# Nanobody variants against a Spirochaetota RNA polymerase sigma-70 region 2 domain-containing protein

Target sequence: METSVMFILMAIIGWSNDDFEKLKNGDTAMLEKLYIDYKSNIFRFIFLKTRGNKELAEDIFSETFHSALSSVGTLKNNTNIRSWLIKIAHRRYIDFVRKNIRDEKINNMLIMTHTEYQEDTSPGIVIEQEKELAFNCAMENLKDMYKQVLTLKYIEKKSVLEISTIIMKNERETEGLLYRARNTLKKEIKSIMER

Starting nanobody, numbered sequentially along the chain: QVQLVESGGGLVQAEGSLRLSCLVSGDPSFVFSIGWYRQAPGKQREFVARIILDIKISYADSVRGRFTISKDNSKKTLYLQMGSLQPEDTAVYYCRLAPLGDYWGQGTQVTVSS

Modelled complex:
């Protein structure tokens, strides 16, 4: 399973429509959930952008989540949260580059940190690897039908009607399968992570 | 290495007050959330109060108006001022810090007698 598909499914199984509405209204539990669910992915993006400069990456990461807090109320119901955070992070990175492009000290820091990225130095990166292993394990343990409906819905982006036609069930039965598949995946991931 | 050490718990009579402290040692690079949670015997750990990005403060409904969260960045210390304490506030209170990692203290016992 590709890392991007894993991330999408893990984010989706953790977010209800009610959770999303609470997030848009600035609920602090949902703001914390947003951070926990996306922090590792966003930090990794920024860390790679800054060529492994941890201090710079942390500054941009901080500005990204401050901006996210300020603008969370403008989210639309169909917003891809990861893409929204990445756009903010990219904007903050570009602002930094514009302000500091001729600073000789900054240039020297960029040169010194342009060596190969090493994956294992961030606590968030270690936690992300454990989640990825648990996700892959949990997906392998799912019944074939559960794996199929999750793949059709979240990877192939089929509607419930389209999925119902493919699996030869009515829409109500298809929604029930999706609900159970998501909950089974969530339960399996939690069980593996808690060992 | 980041560590959290809670203090200020103890035995107090109903309607009494306590102030909990949480000392943050080490260097957390970025702190999105810092707050207090509690766990009563036989119950799940529950949210008490949190601060998001030094801007947004929230409280559990059960403690709103009685508890006040605050912090002193110069002392790297988070506080929970607890007033009008009731026996149902009896729990182990935990400090939590959410930088890139997720850190919890060992907890401090608060016991409220009737």
């Amino acid at each position: 399973m590709e890392t991007s598909v894993m991330f999408i499914l893990m984010a989706i199984i953790g977010w209800s429509n009610d959770d999303f509405e609470k997030l848009k209204n600035g609920d602090t539990a949902m703001l914390e959930k947003l951070y926990i669910d996306y922090k590792s992915n966003i930090f990794r993006f920024i860390f790679l952008k800054t060529r492994g400069n941890k201090e710079l990456a942390e500054d941009i990461f901080s500005e990204t989540f401050h901006s996210a807090l300020s603008s969370v109320g403008t989210l639309k119901n169909n917003t891809n949260i990861r893409s929204w955070l990445i756009k903010i992070a990219h904007r903050r990175y570009i602002d930094f580059v514009r302000k500091n492009i001729r600073d000789e000290k900054i240039n020297n820091m960029l040169i010194m940190t342009h060596t190969e990225y090493q994956e294992d130095t961030s606590p968030g990166i270690v936690i992300e690897q454990e989640k990825e292993l648990a996700f892959n394990c949990a997906m392998e343990n799912l019944k074939d039908m559960y794996k199929q409906v999750l793949t059709l819905k979240y990877i192939e982006k089929k509607s419930v009607l389209e999925i119902s036609t493919i699996i030869m069930k009515n829409e109500r039965e298809t929604e029930g399968l999706l609900y159970r598949a998501r909950n089974t995946l969530k339960k399996e991931i939690k069980s593996i992570m808690e060992r | 290495q980041v560590q959290l050490v809670e203090s200020g718990g103890g035995l107090v009579q109903a309607e009494g007050s306590l102030r909990l402290s949480c000392l943050v040692s080490g260097d957390p690079s970025f702190v999105f959330s810092i707050g207090w949670y509690r766990q009563a015997p036989g119950k799940q750990r529950e949210f008490v109060a949190r601060i998001i990005l030094d801007i947004k403060i929230s409280y559990a409904d059960s403690v709103r108006g009685r508890f006040t969260i605050s912090k002193d960045n110069s002392k790297k210390t988070l506080y929970l001022q607890m007033g009008s304490l009731q026996p149902e506030d009896t729990a182990v209170y935990y400090c939590r810090l959410a930088p890139l990692g997720d850190y919890w203290g060992q907890g401090t016992q608060v016991t409220v007698s009737s």

Every structure described here, and every gain, loss or lack of change in binding, is computed rather than measured.

1. S58G, in the binder's CDR2, is predicted to bind more tightly than the starting design. S58 hydrogen-bonds to target T28 and rests against it, whereas glycine only grazes it, and binder K56 also loses contact with target G26 and T28. These losses do not explain the improvement. The variant becomes the baseline.

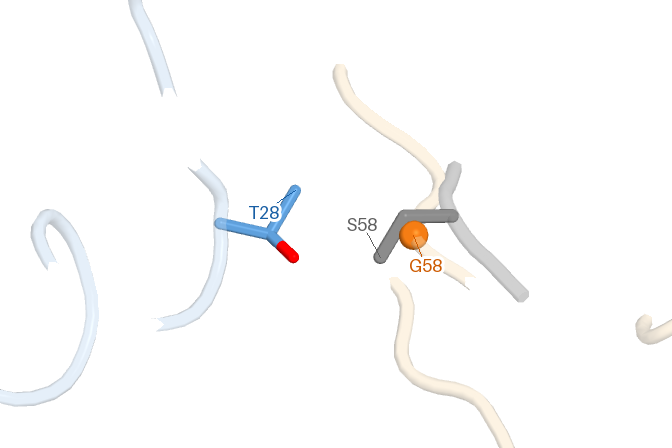
S58G beside target T28, with the old side chain in gray, the new residue in orange and the target in blue. The close-ups each come from a single predicted structure, whose polar contacts are dashed; the text follows the consensus of the predictions, so the two can differ.

2. With S33G/I57V, predicted binding is much weaker, and the baseline stands. In CDR1, S33 sits against target E32 and hydrogen-bonds to it. Glycine makes no lasting contact, and binder R50 stops packing against E32 too. Position 57 in CDR2 only brushes target T28 as either residue, so the missing serine hydroxyl is the likelier cause, though the mutations are not tested separately.

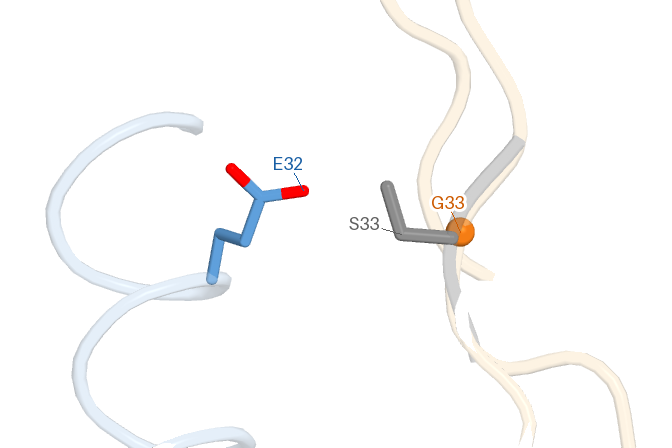
S33G with target E32.

3. I57Y leaves predicted affinity about the same. Tyrosine, like isoleucine, hardly reaches target T28, which suggests that this position lies at the margin of the interface, where a larger side chain has little to engage. The mutation is not kept.

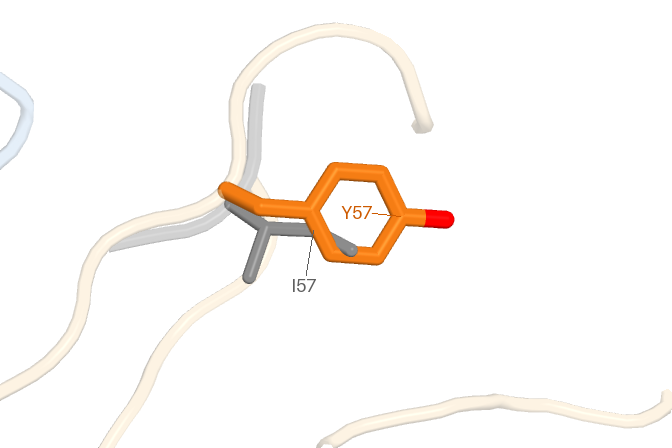
I57Y, with no target residue near enough to be drawn.

4. Predicted affinity is higher for P99D/D102E, in CDR3. Residue 99 hydrogen-bonds to target Y35 through its backbone both before and after, and residue 102 has no persistent target contact in either form. Elsewhere, binder I52 and K56 gain contact with target L31, while target E32 loses its hydrogen bond from binder Y37 and its packing with binder R50. A small shift in how the nanobody sits may be responsible, but neither mutation can be credited alone. Both join the baseline.

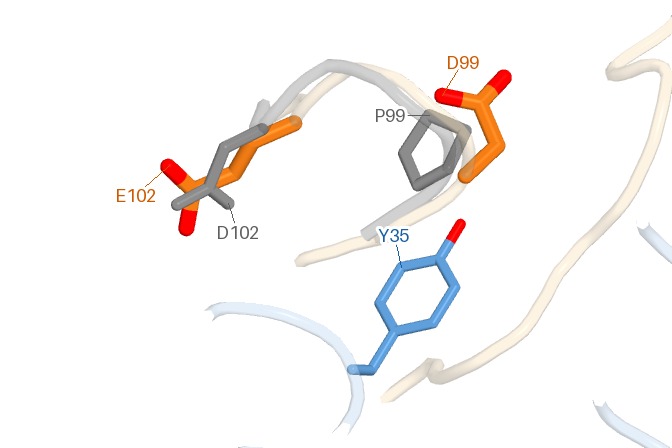
P99D/D102E with target Y35.

5. L53V/K56Y/D99I is predicted to bind far more weakly and is dropped. The mutated sites show little sign of trouble: V53 still lies against target H66 and L69, and I99 keeps the backbone bond to target Y35. Y56 even adds contact with target G26 and a hydrogen bond to the L69 backbone. The cost may be indirect. Binder R50 loses its salt bridge to target E32 and moves its T28 hydrogen bond to that residue's backbone, while binder F32 leaves target F65.

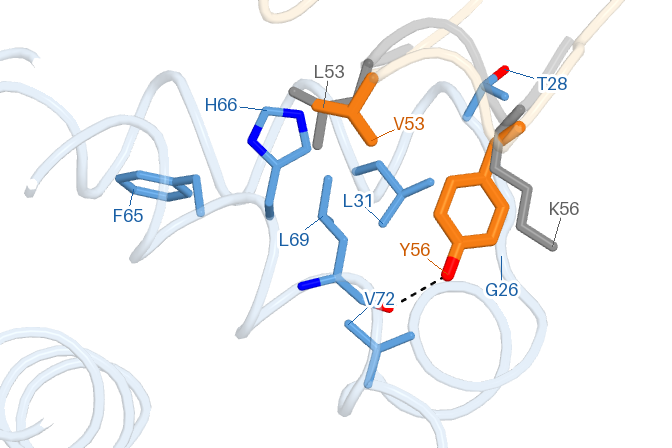
K56Y and L53V among target G26, T28, L31, F65, H66, L69 and V72.

6. I52V, in CDR2, makes essentially no difference to predicted binding. Valine touches target T28 and L31 as isoleucine does, so the shorter branched side chain appears sufficient. Binder F32 and R50 gain packing with target E32, and the backbone of binder L100 gains a hydrogen bond to target Y35, without net benefit. The baseline keeps I52.

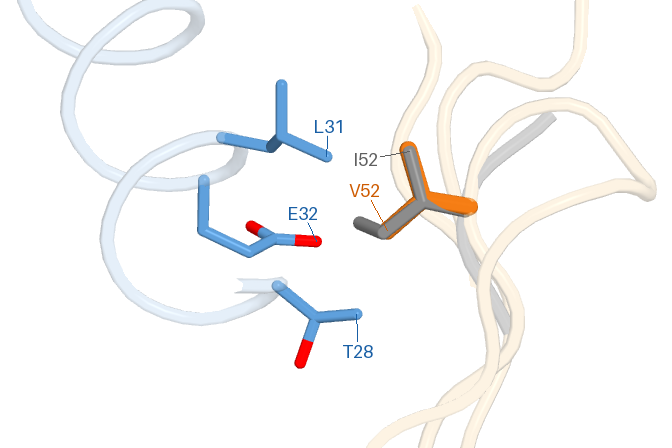
I52V with target T28, L31 and E32.

7. For I55R/A98L/L100F, predicted binding is stronger. In CDR2, R55 retains isoleucine's contact with target L69 and adds hydrogen bonds to target S70 and the H66 backbone. In CDR3, A98 scarcely reaches target E32, whereas leucine lies against E32, Y35 and I36. F100 keeps leucine's contacts with target F43 and F61 and its backbone bond to K39, adding packing against K39 and S40 and a backbone bond to Y35. Binder F32, S33 and R50 also close in on target E32. The larger side chains plausibly cover the target's helices more fully, though their separate contributions are unresolved here. All three enter the baseline.

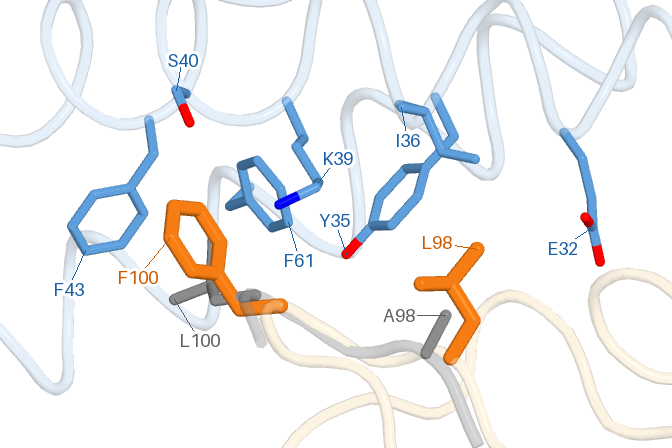
L100F and A98L with target E32, Y35, I36, K39, S40, F43 and F61.

8. Predicted affinity is far lower with F32L/S33Y, which is not carried forward. In the baseline, F32 nestles among target L31, E32, Y35 and F65, and S33 hydrogen-bonds to E32. The variant cannot be placed reliably on the target, so its contacts are unknown. Shrinking one CDR1 side chain while greatly enlarging its neighbour may spoil the loop's fit.

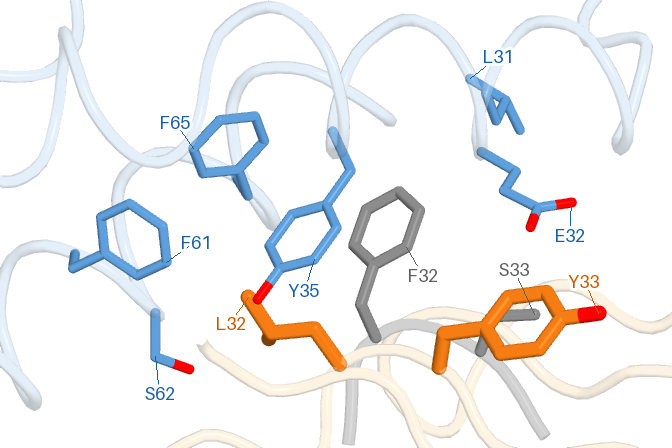
F32L/S33Y with target L31, E32, Y35, F61, S62 and F65.

9. F32L/S33G/K56G is predicted to bind much more weakly than the baseline and is set aside. Of the phenylalanine's target partners, L32 retains only Y35. G33 gives up target E32, and G56 all but loses target T28. Further losses separate binder R50 from its packing on target E32, R55 from the target H66 backbone, and F100 from target S40. The result fits a need for the original CDR1 side chains, as in variant 2, without isolating any one mutation.

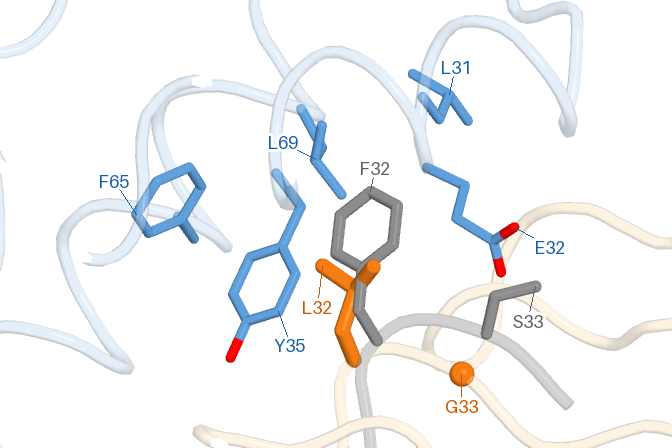
F32L and S33G with target L31, E32, Y35, F65 and L69.

10. R50E/R55K/K56Y has lower predicted affinity. In CDR2, E50 still hydrogen-bonds to target T28, but it puts a negative charge beside target E32, where arginine forms a salt bridge. K55 holds none of arginine's contacts with target H66, L69 and S70. Y56 trades target T28 for L31 and L69, bonding to the L69 backbone, and binder F32 shifts from target F65 to L69. Charge repulsion and the lost R55 contacts are both plausible causes. The baseline is unchanged.

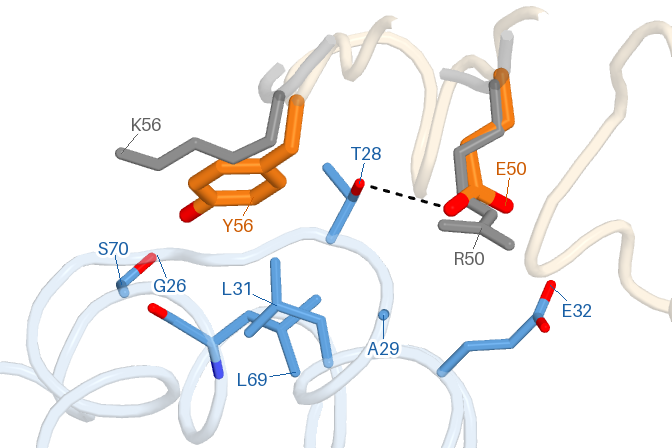
K56Y and R50E with target G26, T28, A29, L31, E32, L69 and S70.

11. S33K makes predicted binding much weaker and is rejected. Lysine forms a salt bridge with target E32, but the serine hydrogen bond disappears and binder R50 no longer packs against that glutamate. With binder R50 and R96 already paired to E32 in the baseline, another long cation may crowd the site. Together with the glycine and tyrosine variants, this single mutation suggests that position 33 needs a small hydrogen-bonding side chain.

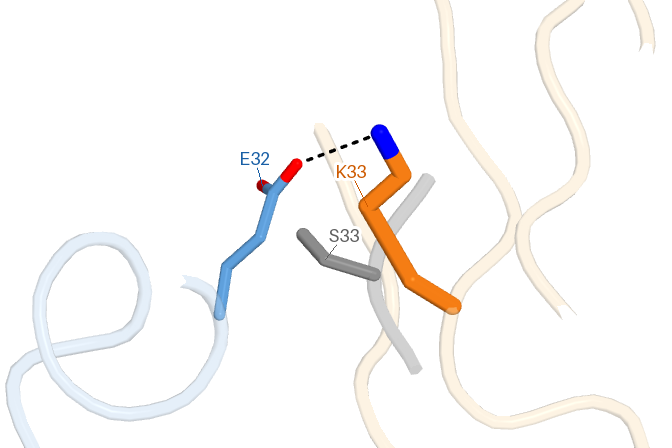
S33K with target E32.

12. The reversion F100L has about the same predicted affinity as the baseline. Leucine keeps target F43 and F61 and the backbone bond to K39, while giving up the K39 and S40 packing and the bond to Y35. Binder F30 gains contact with target F65. The ring's extra contacts seem dispensable, which points to I55R, A98L or both as the source of the gain in variant 7. The baseline retains F100.

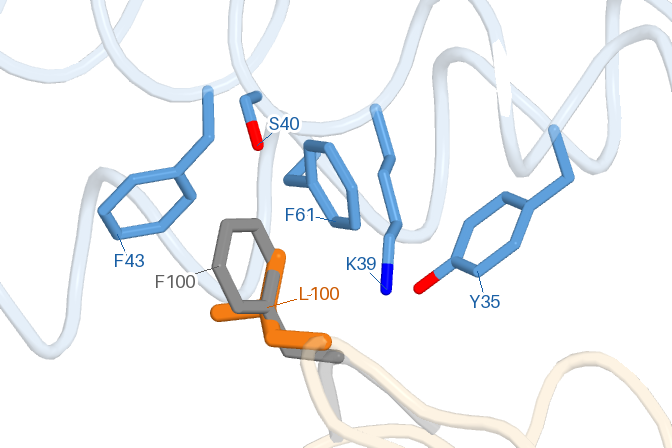
F100L with target Y35, K39, S40, F43 and F61.

13. With I52F, the nanobody is predicted to bind far more weakly. The ring reaches target E32 and L69 in addition to T28 and L31, and binder F32 and D54 gain contact with target L69 and H66, respectively. However, binder R55 loses its hold on both of those residues, and binder S33 no longer rests against target E32. Since valine is tolerated here, phenylalanine is probably too bulky and displaces its neighbours. I52 stays.

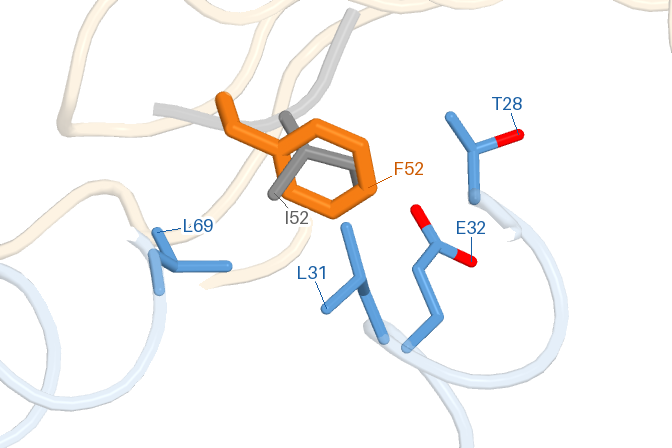
I52F with target T28, L31, E32 and L69.

14. Predicted binding is about level for R96Q/D99L, in CDR3. Glutamine gives up the salt bridge to target E32 and only skims that residue, while L99 preserves the backbone bond to target Y35. That bond survives with proline, aspartate, isoleucine and leucine, as suits a main-chain interaction. The R96 salt bridge looks dispensable, unless the mutations offset each other. Neither is adopted.

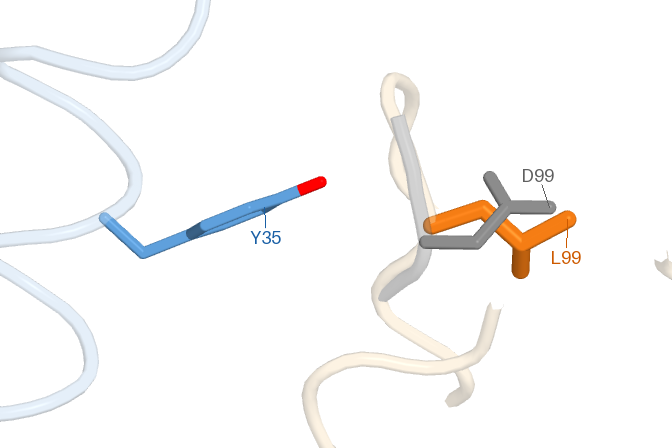
D99L with target Y35.

15. R50P/R55L is predicted to bind more weakly, so the baseline holds. Proline loses the hydrogen bond to target T28 and the salt bridge to E32. L55 keeps contact with target L69, but its side chain cannot hydrogen-bond to H66 or S70. Binder Y37 and I52 pick up contacts with target E32, apparently too little to replace the polar interactions of the arginines.

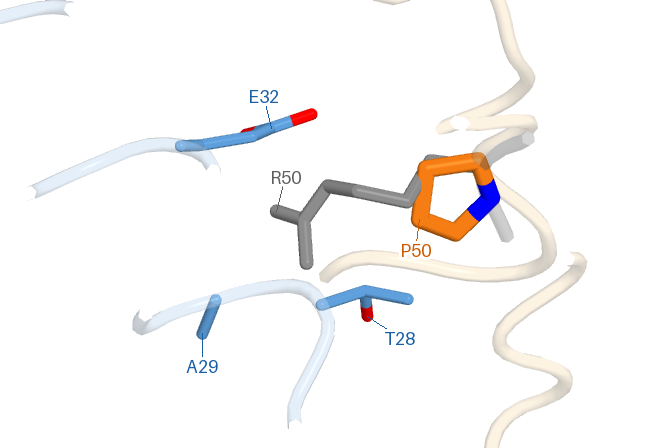
R50P with target T28, A29 and E32.

16. For F30S/R50I, predicted affinity is much lower, and the variant is discarded. In CDR1, F30 lies against target Y35, F61 and S62, whereas serine makes only glancing contact with Y35 and S62. I50 still touches target T28 and E32, but without the hydrogen bond or salt bridge. The drop exceeds those of the other R50 replacements, hinting that the F30 ring matters, although the variants differ in other ways too.

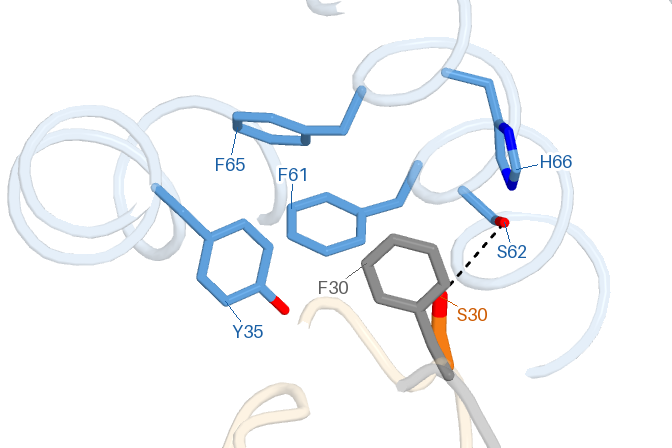
F30S with target Y35, F61, S62, F65 and H66.

The best design overall is variant 7, which carries I55R/S58G/A98L/P99D/L100F/D102E. It is predicted to bind far more tightly than the starting nanobody, and its interface is modelled with confidence.

Final sequence: QVQLVESGGGLVQAEGSLRLSCLVSGDPSFVFSIGWYRQAPGKQREFVARIILDRKIGYADSVRGRFTISKDNSKKTLYLQMGSLQPEDTAVYYCRLLDFGEYWGQGTQVTVSS

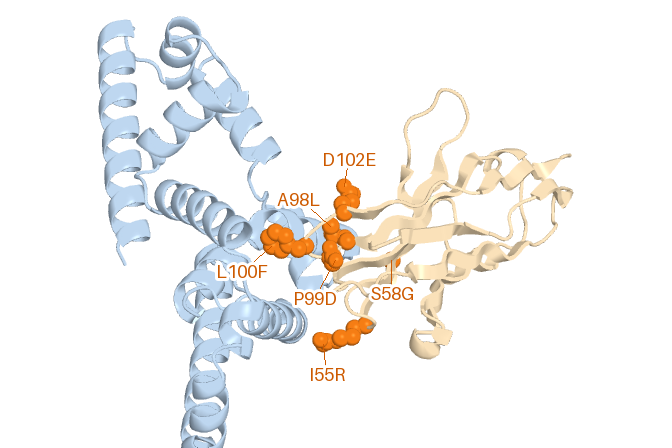
The whole final complex, with the target in pale blue, the binder in pale orange and the side chains that differ from the start as orange spheres.

Against this target, the predictions favor a closely fitted polar site around target E32, flanked by hydrophobic packing. The clearest requirement is a small hydrogen-bond donor, serine, at binder position 33. Arginine appears preferred at 50, linking target T28 and E32, and at 55, reaching target H66, L69 and S70. Binder F30 and F32 supply aromatic cover across target L31, Y35, F61 and F65. The evidence for these arginines and phenylalanines comes only from combined mutations.

The predictions also favor a modest aliphatic side chain at binder position 52, glycine over serine at 58, and either leucine or phenylalanine at 100, against target F43 and F61. Leucine at 98 and the D99/E102 pair belong to improved variants, while positions 57, 96 and 99 appear to allow some variation. The changes to avoid are removing or enlarging the side chain at 33, placing an aromatic ring at 52, shrinking the CDR1 phenylalanines and setting a negative charge beside target E32. An added contact or salt bridge is unlikely to raise predicted affinity if it disturbs the interactions around it.